Nanobody variants against S23 ribosomal protein

Target, S23 ribosomal protein from Hyphomicrobiales: MRDYRDLIVWQEAMDIAEEIYVLTRAFPREELYGITSQMRRCAVSIPANIAEGFGRAQRRTFIQFLRIAQGSLKELETHTMLCIRIGLLSQEQAAKLEPNYTKLGKRLVSFVRSLDQDGARA

Starting nanobody, numbered sequentially rather than by antibody convention: QLQLVESGGGLVQAGGSLRLSCTASGSAWSMGWFRQGPGKEREFVASIDLLFGGTYYADSVKGRFTISRDNAKNTLYLQMNSLKSEDTAVYYCAAKRDPSRVTDFDHWGKGTRVTVSS

The two are predicted to dock like this:
Amino acid sequence: MRDYRDLIVWQEAMDIAEEIYVLTRAFPREELYGITSQMRRCAVSIPANIAEGFGRAQRRTFIQFLRIAQGSLKELETHTMLCIRIGLLSQEQAAKLEPNYTKLGKRLVSFVRSLDQDGARA
Amino acid sequence: QLQLVESGGGLVQAGGSLRLSCTASGSAWSMGWFRQGPGKEREFVASIDLLFGGTYYADSVKGRFTISRDNAKNTLYLQMNSLKSEDTAVYYCAAKRDPSRVTDFDHWGKGTRVTVSS
């Protein structure tokens, strides 16, 4: 039985979201409803949209949700860069996140392209 | 590791029919058939998307070959009708397990031989 939990993009997105929760637990309490909330929301959105797109089982709809997931990943990257600039994350902490962001981003691009190409019919 | 086992190959006269089977040990995103004729490179024959149900065929087999799947048996079929001598080849079952990991078919069977005699 094919399940969205078998997709590497969903698994990697879940790993990123978990890491964001761990890292933001150390953020100052005054950020709880600020950047902490914003980062956690966009991080959770990535695997959630992959799962919802899969659940709809329609090619064009799946692509739409994957593009939403791509947008949430870019939002998370932006928040991460801001956290470095304002001192909430060290450059060492960000360096551990960035390869995972890049890897997931490339997989999402490839996945969308693969679904587009299959839809064009050979 | 996903394993693919083909069966149903054999000798058949031109104009005849043959059905190939491929049993898979697990799930895949898509499955398909490739073939390699004597002195030729391996070529695409047909594939099916298992989530969306779309089927795809090489031009050389359209209208003569039909790909299908029995989900309960986890088995892929290739019905080959109006066979020609140029259809003589070793036929390989292939699978793409996760298109978000790889873009090409990455799991292959050992093949089953089809010989079309005139």
């Amino acid at each position: 039985m094919r399940d969205y939990r078998d997709l590497i993009v969903w698994q990697e997105a879940m790993d990123i979201a978990e890491e964001i929760y761990v890292l933001t637990r150390a953020f100052p309490r005054e950020e709880l409803y600020g950047i902490t909330s914003q980062m956690r929301r966009c991080a959770v959105s990535i695997p959630a949209n992959i799962a919802e797109g899969f659940g709809r089982a329609q090619r064009r709809t799946f692509i739409q949700f994957l593009r939403i997931a791509q947008g949430s990943l870019k939002e998370l990257e932006t928040h991460t860069m801001l956290c470095i600039r304002i001192g909430l994350l060290s450059q060492e902490q960000a360096a551990k996140l960035e390869p995972n962001y890049t890897k997931l981003g490339k997989r999402l691009v490839s996945f969308v392209r693969s679904l587009d190409q299959d839809g064009a019919r050979a | 590791q996903l394993q693919l086992v083909e069966s149903g190959g054999g000798l058949v006269q031109a104009g005849g029919s043959l059905r190939l089977s491929c049993t898979a040990s697990g799930s895949a995103w898509s499955m398909g058939w490739f073939r390699q004729g004597p002195g030729k490179e391996r070529e695409f024959v047909a594939s099916i998307d298992l989530l969306f149900g779309g089927t795809y065929y090489a031009d050389s087999v359209k209208g003569r070959f039909t790909i299908s799947r029995d989900n309960a048996k986890n088995t892929l079929y290739l019905q080959m009708n109006s066979l020609k001598s140029e259809d003589t080849a070793v036929y390989y079952c292939a699978a793409k397990r996760d298109p978000s990991r790889v873009t090409d078919f990455d799991h292959w069977g050992k093949g089953t031989r089809v010989t079309v005699s005139s």

All structures and binding effects here came from computation, not experiment.

1. W29M and F52Q were tried together, and this W29->M/F52->Q variant was predicted to diminish binding relative to the starting baseline. The binder's W29 and F52 had both rested against target F62 and L115, with W29 also reaching F54 and F111. The variant had no reliable pose, perhaps because flexible chains covered this hydrophobic patch less well than rings.

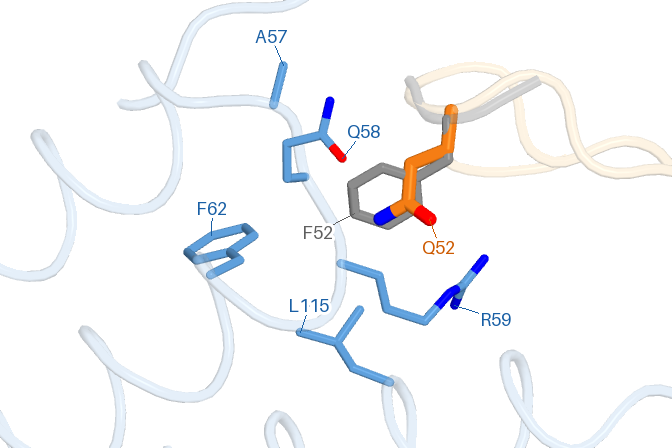
F52->Q overlaid on the earlier pose, with the old side chain gray, the new orange, and target A57, Q58, R59, F62 and L115 blue. Dashes in these pictures mark polar contacts in a single prediction; the text goes by what most predictions agree on, which may be fewer bonds.

2. W29->F/P99->V was inferior by the score. Both original residues had touched target F111, and the variant could not be placed confidently. A smaller ring at 29 or the loss of proline's backbone constraint could have been responsible.

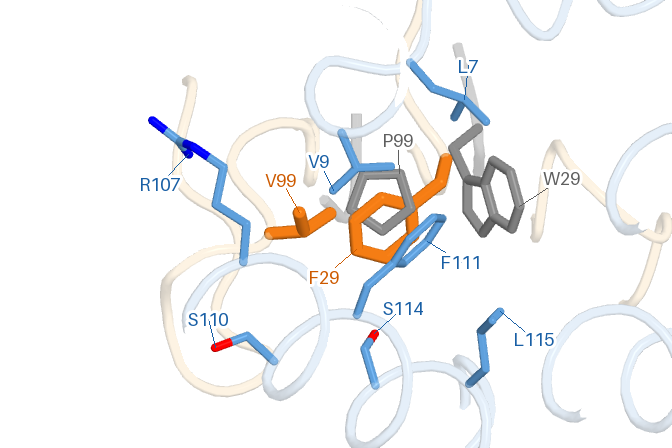
W29->F/P99->V near target L7, F111 and L115.

3. G54->L/P99->L was computed to be unfavorable. Binder G54 had made no lasting contact, whereas P99 had leaned on target F111. No dependable pose emerged, though replacing either glycine or proline can reshape a loop.

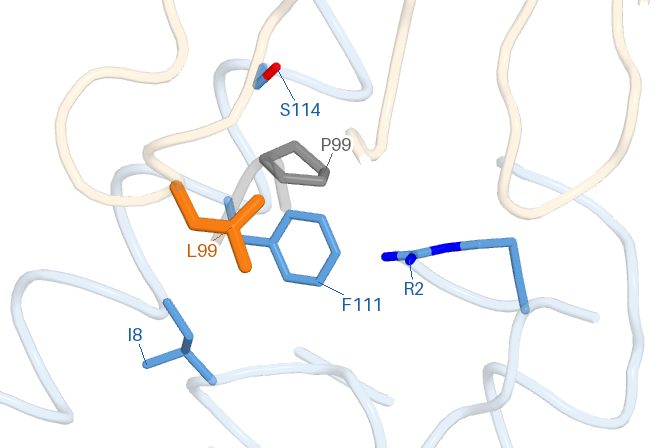
P99->L beside target R2, I8, F111 and S114.

4. L51->F/D98->N was expected to reduce affinity. Binder L51 had met target F54, while binder D98 had touched L7 and hydrogen-bonded to the I8 backbone. With the new pose uncertain, added bulk and lost charge were both plausible causes.

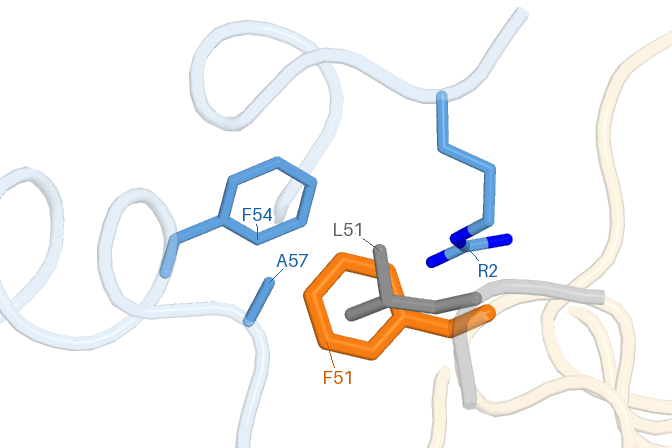
L51->F with target R2, F54 and A57.

5. L51->I/S100->F was predicted to diminish binding. The binder's small S100 had fitted against target V9 and F111, where a ring may have lacked room, and isoleucine altered the branching beside target F54. The variant's placement was unresolved.

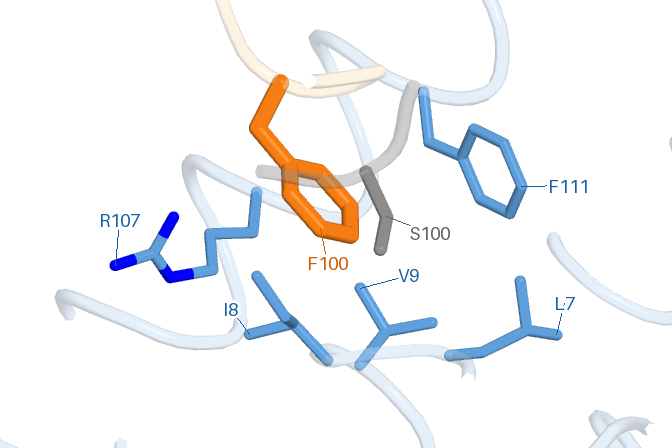
S100->F among target L7, I8, V9, R107 and F111.

6. W29->F/R101->I was about level by the score, so the baseline stayed. Binder F29 kept target F62, F111 and L115 but lost F54, and I101 touched target I8 as arginine had. Binder P99 gained a backbone hydrogen bond to target S110, while D98 left target L7. The I8 contact apparently needed no positive charge.

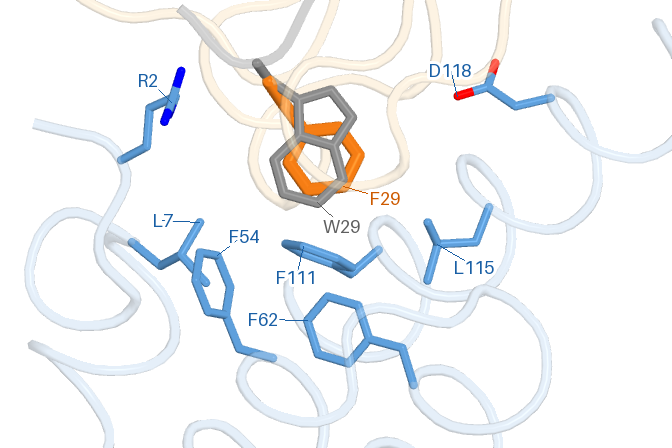
W29->F near target F54, F62, F111 and L115.

7. F52->D/P99->N was computed to be unfavorable. Binder F52 had lain along target A57, Q58, R59, F62 and L115, and P99 against target F111. No convincing pose remained, possibly because polar groups are costly to bury against nonpolar side chains.

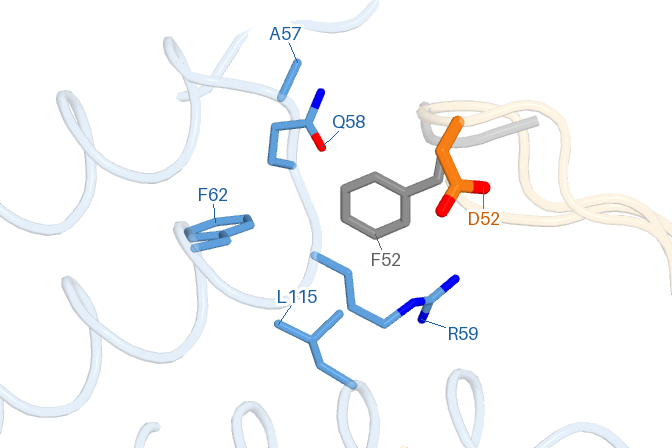
F52->D overlaid on the earlier pose, near target R59, F62 and L115.

8. G54->D/R101->L was predicted to boost binding greatly and became the baseline. Binder D54 formed a salt bridge with target R59 where glycine had offered no steady contact. L101 kept target I8 and added R107, a neighbor that arginine's positive charge may have repelled. Both mutations plausibly suited the target's arginines, but their contributions could not be separated.

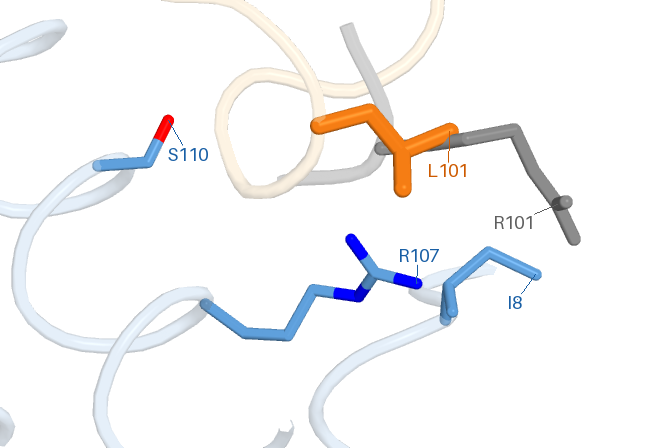
R101->L beside target I8, R107 and S110.

9. L51->F/T103->G was superior by the score, and both mutations were carried forward. Binder F51 touched target F54, A57 and F62, just as leucine had. G103 gave up threonine's contacts with target S110, R113 and S114, and binder W29 lost target F54 and F62. These contacts did not explain the gain.

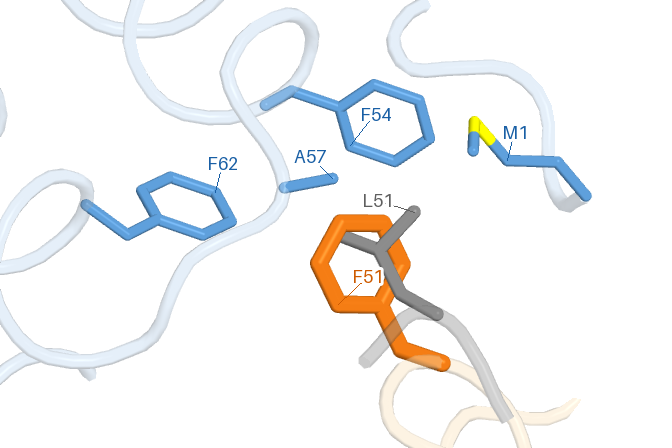
L51->F among target M1, F54, A57 and F62.

10. R97->Y/P99->V was expected to reduce affinity sharply. Binder R97 had only grazed target I8, while P99 had nestled against target L7 and F111. That made the proline the likelier loss, although there was no trustworthy pose to check.

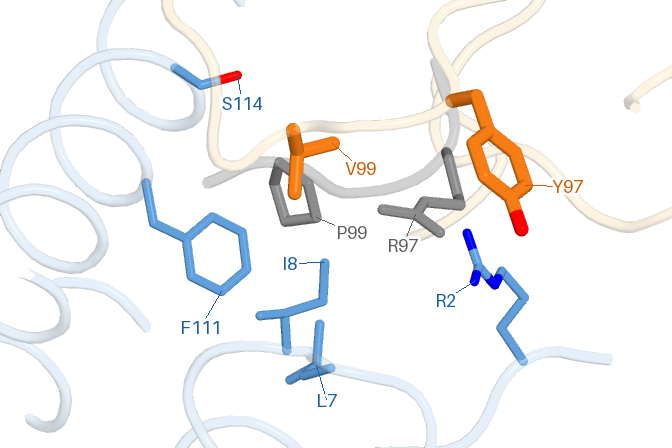
R97->Y/P99->V near target L7, I8 and F111.

11. W29->F/P99->V, now made on the newer baseline, was far inferior by the score. Both binder residues had again bordered target F111, and the variant found no clear pose. Since F29 had been tolerated alongside I101 in step 6, suspicion fell mainly on the valine.

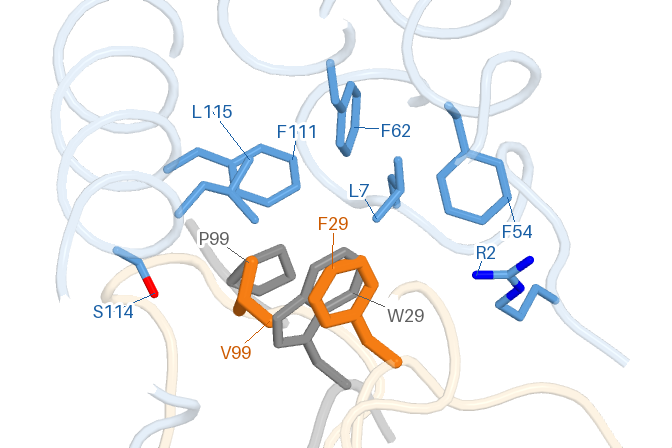
W29->F/P99->V with target L7, F62, F111 and L115.

12. A28->G/K96->Q was computed to be strongly unfavorable. Binder position 28 had no stable contact before or after, and Q96 hydrogen-bonded to target S114, which lysine had only brushed. Binder P99 lost target L7 but gained a backbone hydrogen bond to S110, and binder S100 gained target V9 and F111. The contacts left so large a drop unexplained.

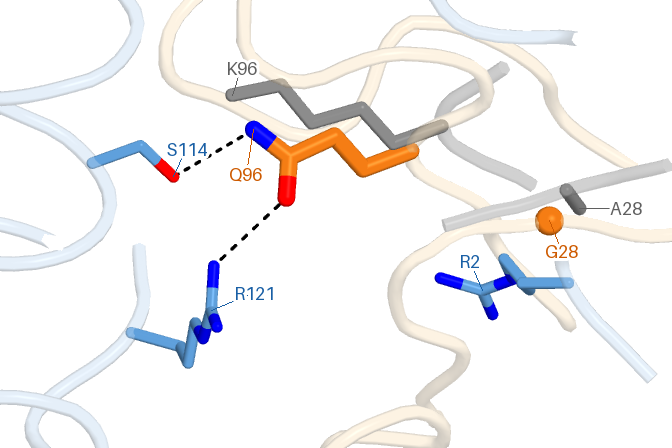
A28->G/K96->Q near target R2, S114 and R121.

13. F51->M/D98->F was predicted to diminish binding greatly. Binder F51 had covered target F54, A57 and F62, and D98 had hydrogen-bonded to the target's I8 backbone. The pose was uncertain, but a phenylalanine side chain cannot make that bond, which may explain part of the loss.

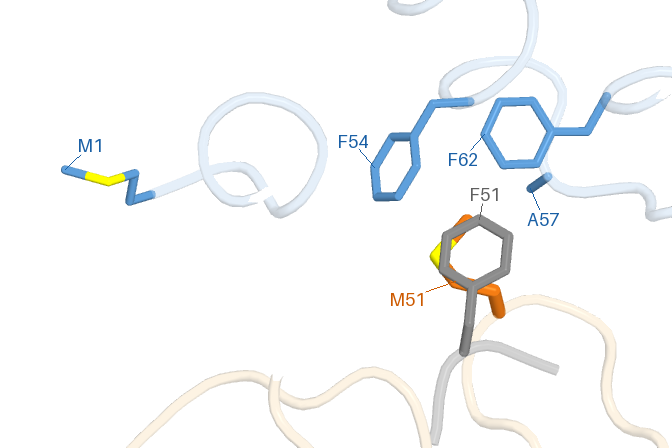
F51->M beside target M1, F54, A57 and F62.

14. K96->H/P99->V was far inferior by the score. Binder K96 had scarcely reached target S114, whereas P99 had sat against target L7 and F111. Like the earlier V99 variants, this one lacked a reliable pose, suggesting that hydrophobicity alone could not replace proline.

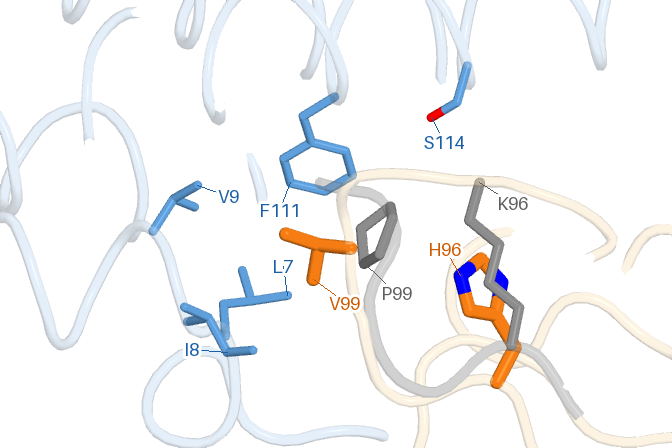
K96->H/P99->V near target L7, F111 and S114.

15. A28->V/S100->K was expected to reduce affinity severely. Binder A28 had held no steady contact, but S100 had rested on target R107. Lysine there may have brought like charges together, though the complex could not be modelled with confidence.

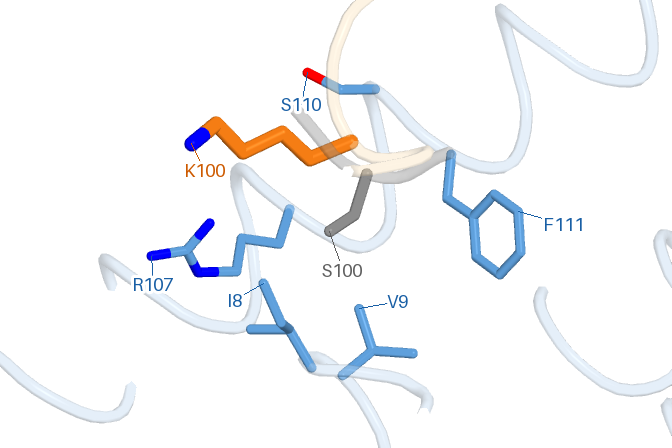
S100->K among target I8, V9, R107, S110 and F111.

16. D49->N/F51->L was expected to enhance affinity and became the baseline. Binder N49 gave up a salt bridge to target R59, only skimming it and D118, while the restored L51 kept target F54 and F62. Elsewhere, binder S27, F52 and P99 gained contacts with target D6, A57 and S114, respectively. D49 had been near target D118 in the starting design, so neutralizing it may have eased repulsion while binder D54 still paired with R59. Neither mutation was tested alone.

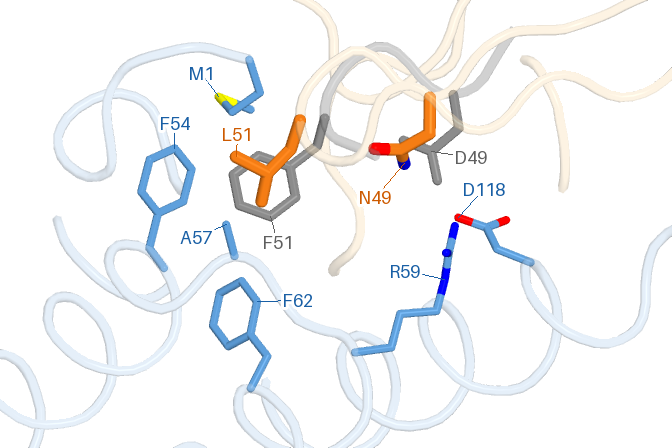
D49->N/F51->L with target F54, R59, F62 and D118.

17. S27->V/P99->Y was computed to be highly unfavorable. Binder S27 had hydrogen-bonded to target D6, and P99 had touched target L7 and F111 while its backbone bonded to S114. Valine lacks serine's hydroxyl and tyrosine may have crowded the site, but no firm pose emerged.

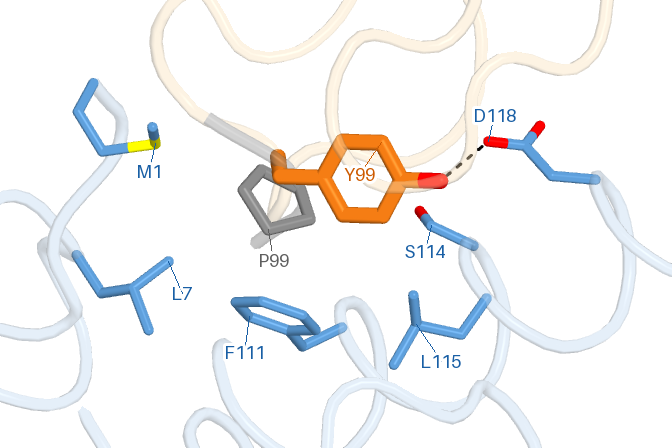
P99->Y near target L7, F111, S114 and L115.

18. P99->D/S100->W was predicted to diminish binding steeply. The mutations put a charge where proline had met target L7 and F111, and a large ring where serine had met target R107. Either could have accounted for the unresolved pose.

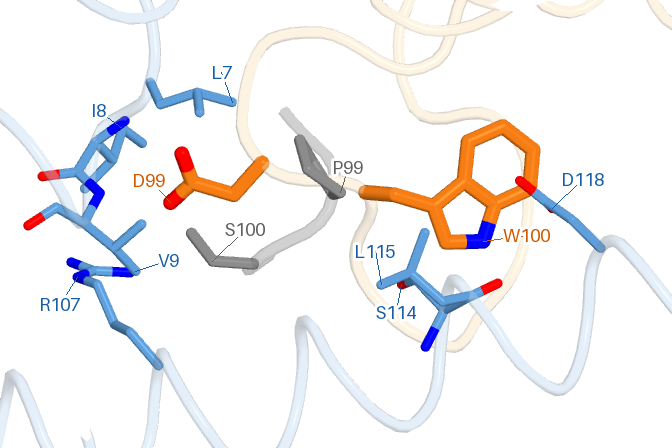
P99->D/S100->W overlaid on the earlier pose, near target L7, R107 and S114.

19. W29->I/D98->Y was greatly inferior by the score. Binder W29 had spanned target M1, F111 and L115, and D98 had held the target's I8 backbone. The variant could not be positioned reliably, perhaps because isoleucine covered too little surface and tyrosine could not copy aspartate's short hydrogen-bonding reach.

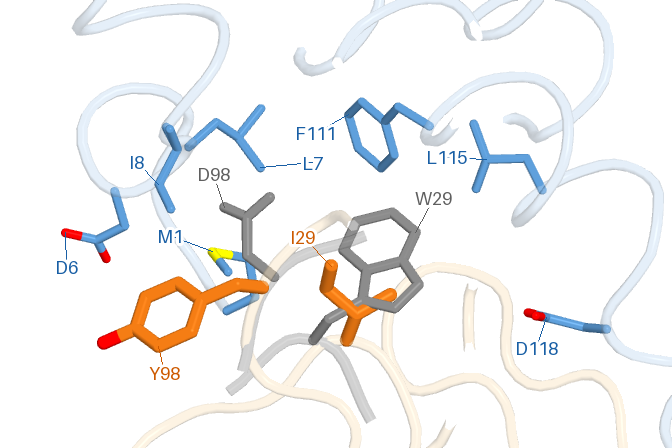
W29->I/D98->Y with target M1, I8, F111 and L115.

The best design came from step 16. It carried D49->N/G54->D/R101->L/T103->G and was far superior to the start by the score, with a moderately confident predicted interface.

Final nanobody: QLQLVESGGGLVQAGGSLRLSCTASGSAWSMGWFRQGPGKEREFVASINLLFGDTYYADSVKGRFTISRDNAKNTLYLQMNSLKSEDTAVYYCAAKRDPSLVGDFDHWGKGTRVTVSS

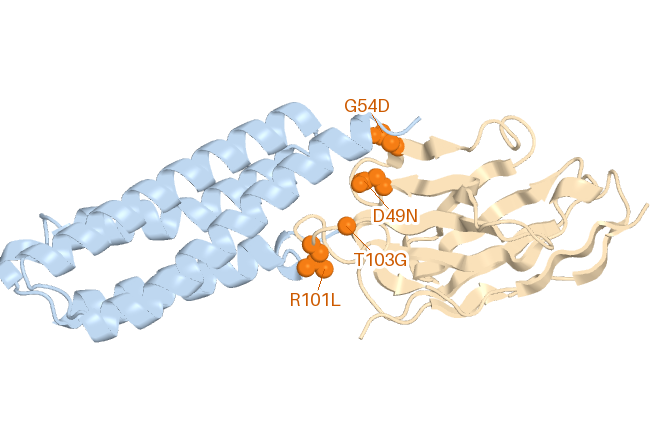
The final complex, with the target pale blue, the binder pale orange and side chains that differ from the start as orange spheres.

The predictions favored a binder that covered the target's hydrophobic residues: aromatic W29 on target F111 and L115, nonpolar L51 on target F54 and F62, and aromatic F52 along target A57 to R59 and L115. They also favored proline at binder position 99, against target L7 and F111. Every variant that replaced it fared worse, though each also carried a second mutation.

Around that core, the predictions favored short polar side chains, with binder D98 bonding to the target's I8 backbone, S27 to target D6, and a small S100 resting beside target R107. The preferred charge pattern combined an acidic binder residue at 54 for target R59, a neutral one at 49 near target D118, and a nonpolar one at 101 on target I8. Glycine at 103 was retained without a clear structural reason. Judging from paired mutations, the binder changes to avoid were nonaromatic residues at 29, polar residues at 52, bulky ones at 98 or 100, and loss of the proline at 99.